# Minibinder design review: a Hadarchaeum yellowstonense target

The target was a restriction endonuclease domain-containing protein from Hadarchaeum yellowstonense.

Target sequence: MRILLEVVVRESAFAELPEYRLWDEDGRRVLAVVQIPRSEQRSPLADALLSLPYLFNQFASAGVKEVGWKGYIPSGRLRPASAWLLYGEVREPDLAEARAKALDIARSNGIRLDPDPAEGKVGKLGELDLAGLLNSDNKTVQKDQSVRSRLK

Starting binder: SVIIFIIYGANGQSLGFPIYEEPEYRDYTVKAIREVLENLKDEPKYRRIVVETALEFITNPELRERVRKLLD

A model of the two together, with the target as the first chain:
């Protein structure tokens, strides 16, 4: 089974709530949502990163074999938040450890990850990185429409 | 249909429930959510999170209202 991983930070009356959304392989329908616990001392994306081992254990149990990336690419970025959890720079040792545990679970269970969507754009081609930045602002409208249509 | 999982508690406990909006499955959906809320009776924050998360994926107005009332 192939799924696309999206990470969304949703506003609630009491907090910003990170969640994983698991899409079908065509990106047309949300199959599952995983709400992520908030630590209150960390950003919502840091909390999402800390929960990655749990998510990958669920992938292994559900027979997920391939994981791709889905989601809005923020202005000035080359990755959606889901891909950032796996490929983004992380300096904090406990966040790096959580990612490493999730990658070990993926390897042990034959779960393949799509490559980094930013590969070869940031480190090799500064001009391409600038062009990517200038083009990323087009995603806001598609994000809103995409979320609603994918629920159906 | 969509399946919703909530991770909660210090040990990463989780609960899950499906959302079916078809008329013949709406009672089942409400019952499944109610059972999750019973398991969270001592967790008022997570009870609210369950209902808010479910409401993100329910479009039918009558089903939305039935689910919203489960917090009462």
């Amino acid at each position: 089974m192939r799924i696309l991983l999206e990470v969304v930070v949703r506003e609630s009356a009491f907090a910003e709530l990170p969640e994983y959304r698991l899409w079908d392989e065509d990106g047309r329908r949300v199959l599952a949502v995983v709400q992520i616990p908030r630590s209150e001392q960390r950003s919502p994306l840091a909390d999402a990163l800390l929960s990655l081992p749990y998510l990958f254990n669920q992938f292994a149990s559900a027979g997920v074999k391939e994981v791709g990336w889905k989601g809005y690419i923020p202005s000035g970025r080359l990755r959606p938040a889901s891909a950032w959890l796996l490929y983004g720079e992380v300096r904090e040792p406990d966040l790096a450890e959580a990612r490493a545990k999730a990658l070990d679970i993926a390897r042990s269970n034959g779960i393949r990850l799509d490559p980094d969507p930013a590969e070869g754009k940031v480190g090799k081609l500064g001009e391409l990185d600038l062009a990517g930045l200038l083009n990323s602002d087009n995603k806001t409208v598609q994000k809103d429409q995409s979320v609603r249509s994918r629920l159906k | 249909s969509v399946i919703i999982f909530i991770i909660y508690g210090a040990n990463g406990q989780s609960l899950g429930f499906p959302i079916y909006e078809e008329p013949e499955y709406r009672d089942y959906t409400v019952k499944a959510i109610r059972e999750v809320l019973e398991n969270l009776k001592d967790e008022p924050k997570y009870r609210r999170i369950v209902v808010e998360t479910a409401l993100e994926f329910i479009t039918n107005p009558e089903l939305r209202e039935r689910v919203r009332k489960l917090l009462d």

All structures and binding outcomes here were computationally predicted, and none was measured.

## 1. Positions 1 and 49

Mutating S to I at position 1 and I to D at position 49 hurt predicted binding. Neither this variant nor the starting design was placed reliably on the target, so contacts could not explain the loss. The starting design remained the template.

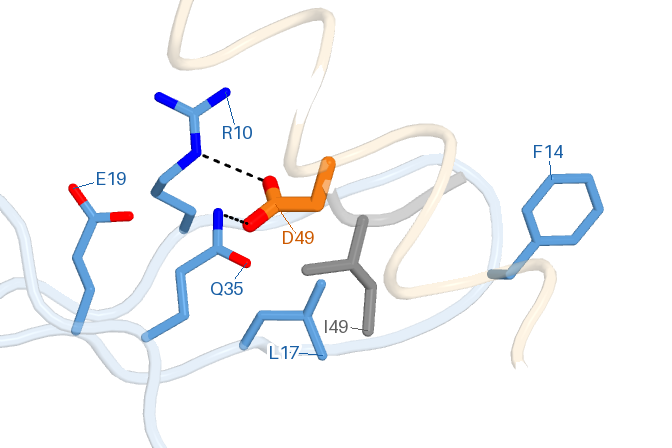
I to D at position 49 near target F14, L17 and Q35, with the old side chain gray, the new one orange and target residues blue. Throughout, dashed lines are the polar contacts of just the one model drawn; the description keeps to bonds found in a majority of the models.

## 2. Positions 5 and 56

Compared with the template, F to Y at position 5 and E to A at position 56 produced looser predicted binding. These mutations added a hydroxyl to the binder's first strand and removed a charge from its second helix. Placement stayed uncertain, leaving no structural explanation, and both were dropped.

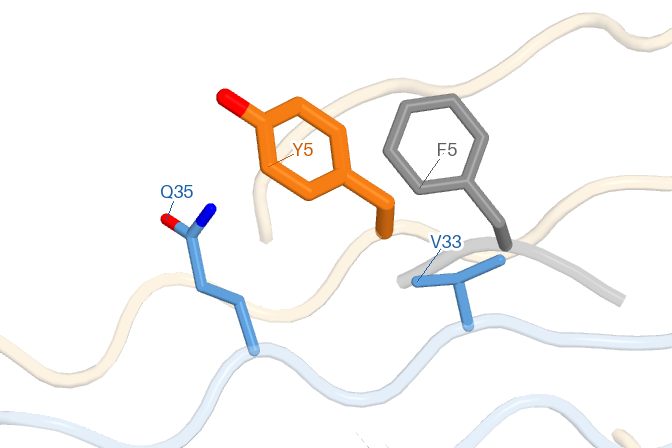
F to Y at position 5 near target V33 and Q35, with the old binder overlaid on the new pose.

## 3. Positions 7, 16, 25 and 52

With I to P at position 7, G to V at 16, Y to G at 25 and E to D at 52, the modelled grip tightened greatly. A defined pose emerged, with P7 in the binder's first strand nestled against target V34, I36, P37 and Y54. Binder D52 only grazed target R10, S12 and A13, while V16 and G25 made no lasting contact.

Proline's compact, rigid ring plausibly suited that nonpolar patch, though no mutation was isolated. This variant became the template.

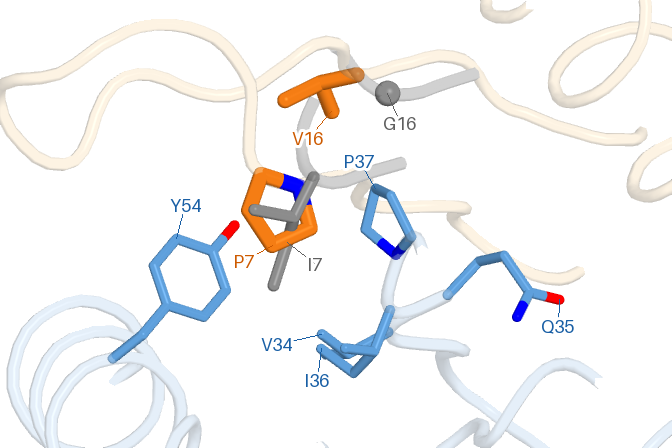
I to P at position 7 and G to V at 16, with target V34, I36, P37 and Y54.

## 4. Positions 5 and 17

There was reason to expect stronger binding from F to L at position 5 and F to Y at position 17. Binder L5 kept the backbone hydrogen bonds to target V33 and Q35, but its packing moved from target A32 and V34 to Q58. Binder I4 lost target V33, and position 17 stayed off the interface.

The smaller leucine may have fitted better beside the paired strands, although Y17 could have helped indirectly. Both mutations entered the template.

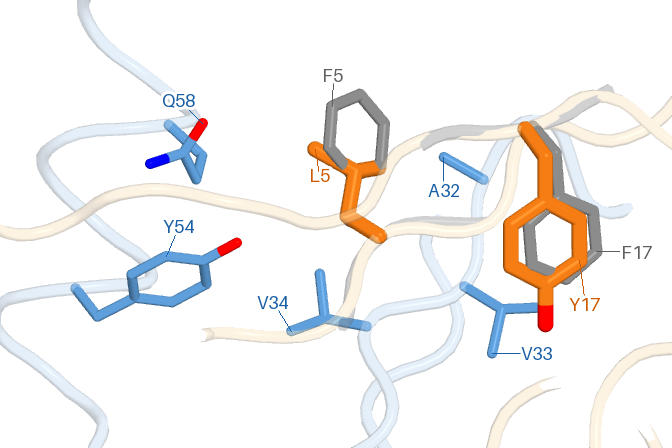
F to L at position 5 and F to Y at 17, with target A32, V34 and Q58.

## 5. Positions 2, 5, 7 and 12

Mutating V to S at position 2, L to F at 5, P to I at 7 and G to P at 12 badly hurt predicted binding. The binder adopted another pose, with F5 against target M1 and A62 instead of paired with V33 and Q35. Binder positions 2, 7 and 12 all lost steady contact. Altering several anchors together probably undid the strand pairing, and the template was kept.

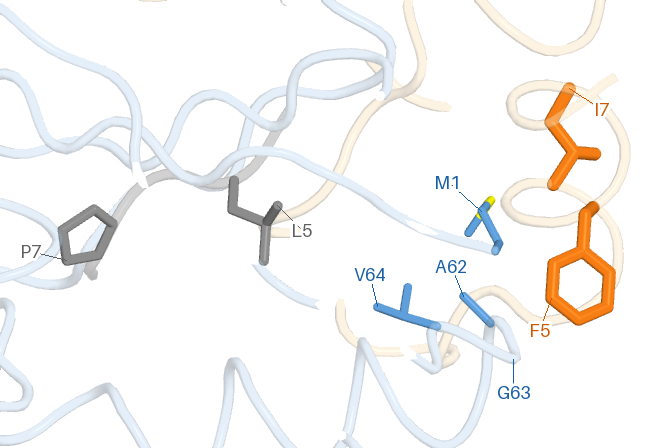
L to F at position 5 and P to I at 7 with target M1 and A62, the old binder overlaid on the new pose.

## 6. Positions 7 and 56

Against the template, P to I at position 7 and E to K at position 56 produced far looser predicted binding. No reliable pose remained. Binder E56 had formed salt bridges with target R10 and R21, albeit close to the like-charged E19. Lysine could have been repelled by those arginines, but losing the proline might have been enough alone. Neither mutation was retained.

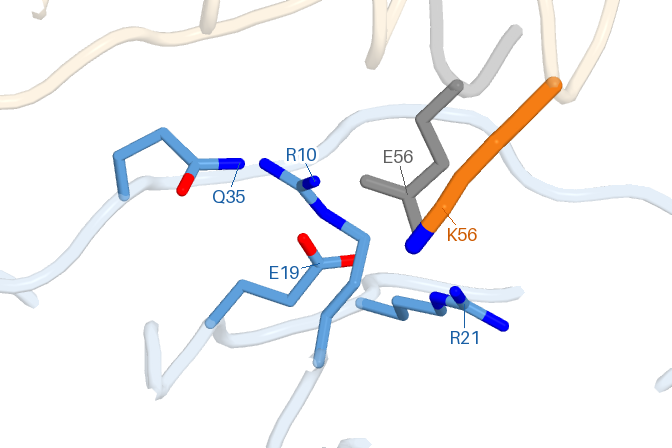
E to K at position 56, with target R10, E19 and R21.

## 7. Positions 3 and 57

With I to L at position 3 and F to V at position 57, the modelled grip loosened sharply. Binder I3 had made backbone hydrogen bonds to target L31 and V33, whereas L3 merely brushed L31. Binder V57 hardly reached target V33, where the phenyl ring had rested. The pose shifted, separating binder P7 from target P37 and breaking binder T53's hydrogen bond to target Q35.

Leucine's lower strand preference and valine's shorter reach were both plausible causes. The template stood.

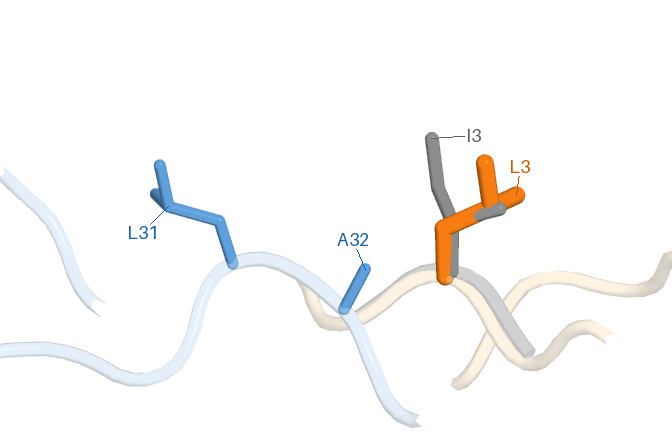
I to L at position 3 beside target L31 and A32.

## 8. Positions 1 and 6

Weaker binding was expected from S to G at position 1 and I to M at position 6. Binder position 1 had only light contacts and kept just the one with target L31. Binder M6 lay against target Q35 instead of P37, and binder I49 also left P37, for target L17. Uncovering that proline may have caused the loss, and the variant was set aside.

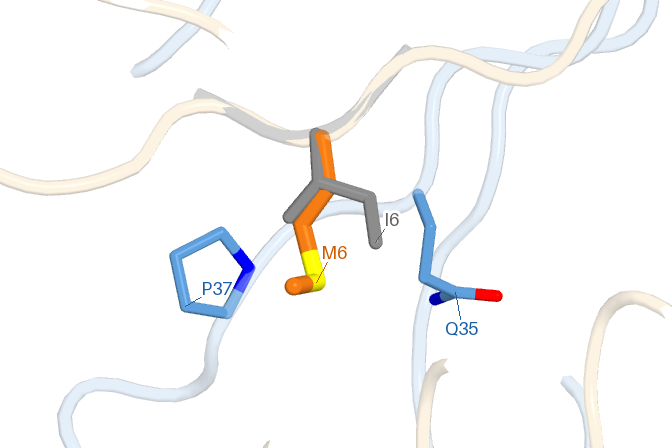
I to M at position 6, with target Q35 and P37.

## 9. Positions 11, 19, 52 and 57

Mutating N to G at position 11, I to V at 19, D to E at 52 and F to Y at 57 left predicted binding about the same. Binder Y57 still rested on target V33 and added hydrogen bonds to target E19 and R21. Binder E56 lost both its R21 salt bridge and its unfavorable closeness to E19. Binder E52 packed against target F14, and P7 gained target V34, while positions 11 and 19 stayed clear of the target.

Gains and losses may have cancelled. The template was unchanged.

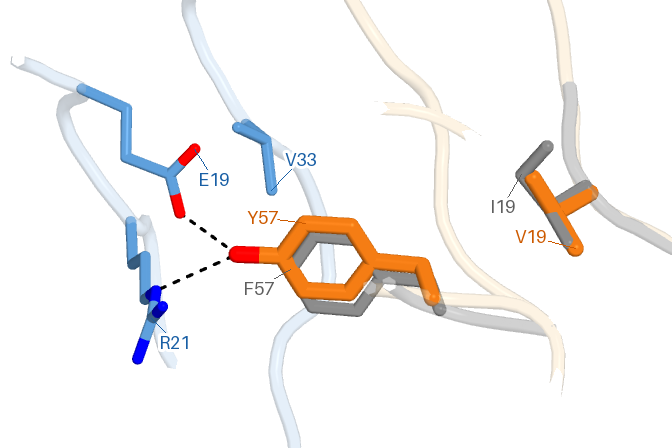
F to Y at position 57 and I to V at 19 with target E19, R21 and V33, the old binder overlaid on the new pose.

## 10. Positions 5, 7, 14 and 48

Relative to the template, L to F at position 5, P to I at 7, S to F at 14 and R to K at 48 produced much looser predicted binding. The variant could not be placed reliably. Binder S14 had hydrogen-bonded to target Y54, which a phenylalanine side chain cannot do, and binder R48 had lain against target F14. Added bulk at 5, 7 and 14 may have crowded the target around Y54 and Q58. All four mutations were discarded.

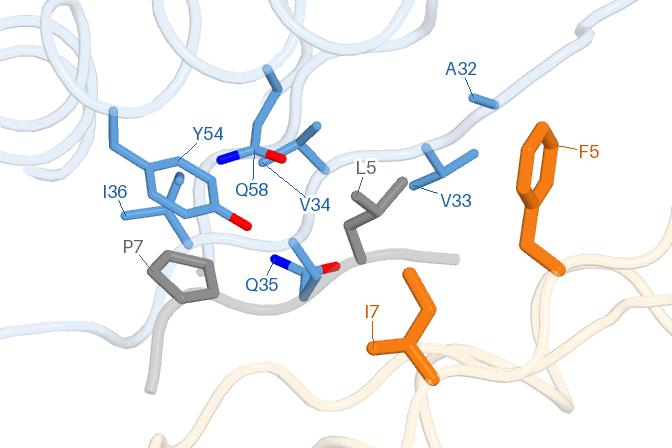
L to F at position 5 and P to I at 7 near target V34, Y54 and Q58, with the variant overlaid on the template's pose.

## 11. Positions 2, 7, 56 and 57

With V to A at position 2, P to G at 7, E to A at 56 and F to E at 57, the modelled grip loosened greatly. No dependable pose survived. The replaced side chains had covered target A32, V33 and the I36, P37 and Y54 patch, and paired with target R10 and R21. So much was removed that no single cause could be assigned, and the template stayed.

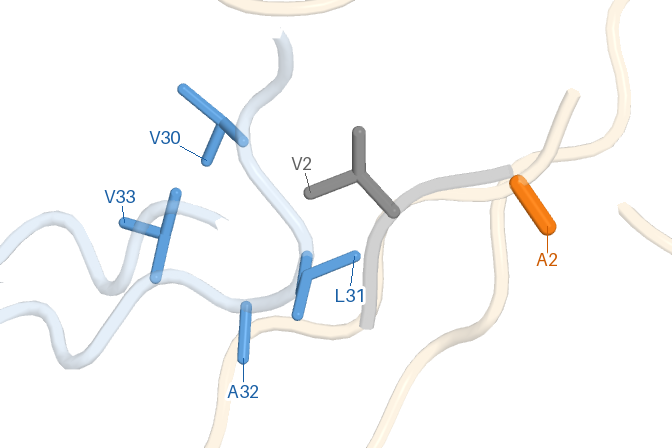
V to A at position 2 near target A32, with the variant overlaid on the template's pose.

## 12. Positions 38 and 57

There was reason to expect stronger binding from E to K at position 38 and F to Y at position 57. Binder Y57 again kept target V33 and hydrogen-bonded to E19 and R21, while binder E56 drew away from the latter two. Binder K38 made no lasting contact. Elsewhere, binder K45 hydrogen-bonded to the backbone of target R38, I49 reached target F14, and D52 formed a salt bridge with target R10.

Tyrosine appeared to suit this mix of nonpolar and charged neighbors. It had brought no net gain in variant 9, however, so the accompanying mutations probably mattered. This variant became the template.

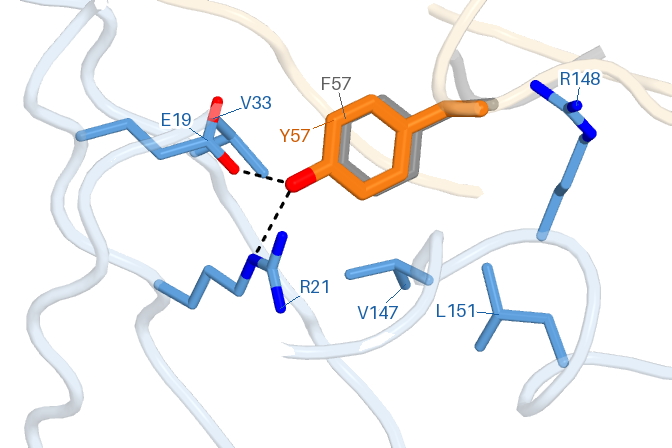
F to Y at position 57, with target E19, R21 and V33.

## 13. Positions 48 and 49

Mutating R to I at position 48 and I to A at position 49 severely hurt predicted binding. Binder I48 still met target F14, but A49 gave up F14 and P37 and only skimmed target L17 and Q35. As the pose shifted, binder V2, I6 and P7 lost target A32, P37 and I36, respectively. Alanine was perhaps too small to span F14 and P37, though the arginine's loss could also have contributed. The template was retained.

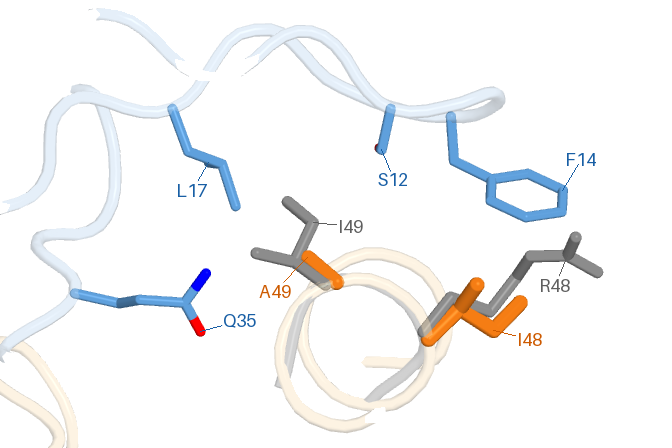
I to A at position 49 and R to I at 48 with target F14, L17 and Q35, the old binder overlaid on the new pose.

## 14. Positions 6, 12, 14 and 57

Compared with the template, I to K at position 6, G to K at 12, S to G at 14 and Y to H at 57 produced far looser predicted binding. Binder K6 left target P37 for a backbone hydrogen bond with Q58, while K12 grazed P37. Binder G14 lost the hydrogen bond to target Y54, and H57 touched target R21 and V33 without tyrosine's hydrogen bonds.

Binder I3 lost its backbone pairing with target L31 and V33, while binder L15 paired with target Q35. This suggested that the binder had slipped into a poorer strand alignment, and the variant was dropped.

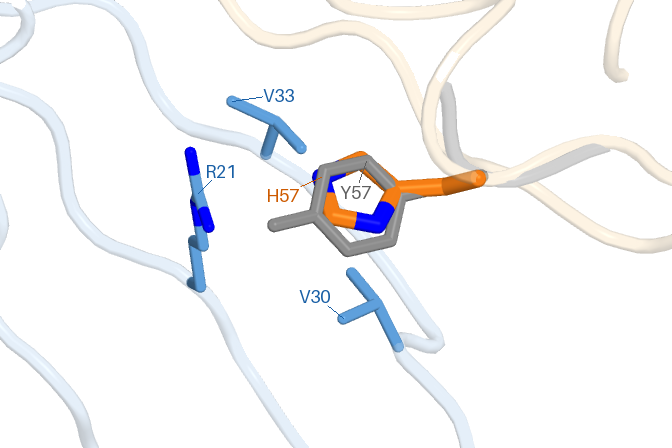
Y to H at position 57 near target R21 and V33, with the old binder overlaid on the new pose.

## 15. Positions 48 and 58

With R to N at position 48 and I to A at position 58, the modelled grip loosened markedly. Binder N48 still touched target F14, and loop position 58 had no steady contact before or after. Nevertheless, the pose shifted and binder P7 lost target P37. The mutated residues' contacts did not explain this, although asparagine's poor helix preference or lost packing within the binder might have. The template was kept.

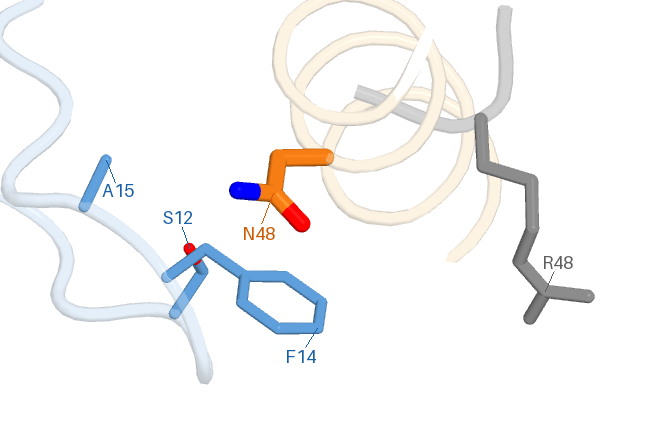
R to N at position 48 near target F14, with the old binder overlaid on the new pose.

## 16. Positions 7 and 49

Much weaker binding was expected from P to A at position 7 and I to V at position 49. The variant had no reliable pose. Both replaced residues had pressed against target P37, so shrinking them together probably stripped too much nonpolar contact from that spot. Neither mutation was carried forward.

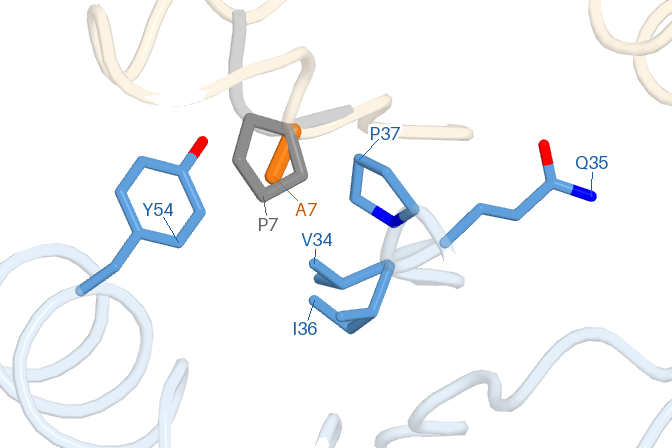
P to A at position 7, with target I36, P37 and Y54.

## What the predictions favored

Variant 12 was the best design overall, with a confidently modelled interface and far stronger predicted binding than the start.

Final binder: SVIILIPYGANGQSLVYPIYEEPEGRDYTVKAIREVLKNLKDEPKYRRIVVDTALEYITNPELRERVRKLLD

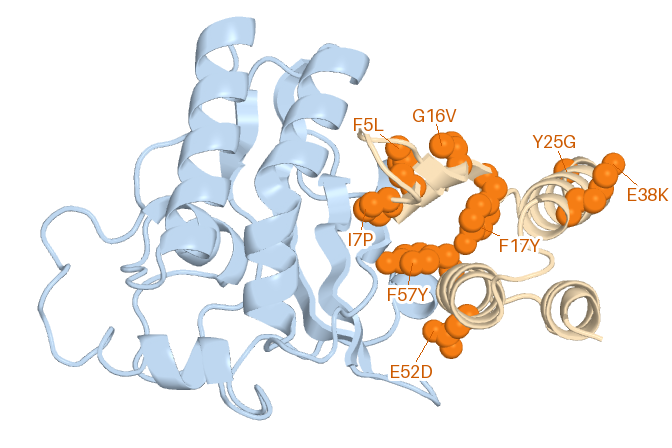
The whole final complex, with the target pale blue, the binder pale orange and side chains that differ from the start as orange spheres.

The predictions favored a binder strand paired with target L31, V33 and Q35 through the backbones of I3 and L5, with small hydrophobic V2 against target A32. Target P37 was best surrounded by nonpolar side chains, here binder I6, P7, Y46 and I49. Binder P7 also met target I36 and Y54, and the small hydroxyl of binder S14 hydrogen-bonded to Y54. Every replacement of P7 fared far worse, although none was tested alone.

On the binder's second helix, the favored arrangement placed long R48 and hydrophobic I49 against target F14, and acidic D52 and E56 beside target R10. Polar T53 hydrogen-bonded to target R10 and Q35, and K45 to the backbone of target R38. Position 57 suited an aromatic ring over target V33, with tyrosine's hydroxyl reaching E19 and R21.

The predictions argued against replacing P7, disturbing the strand pairing, uncovering target P37, shrinking binder positions 48, 49 or 57, and removing the negative charge at 56. Because mutations always came in groups, each of these cautions remained an inference.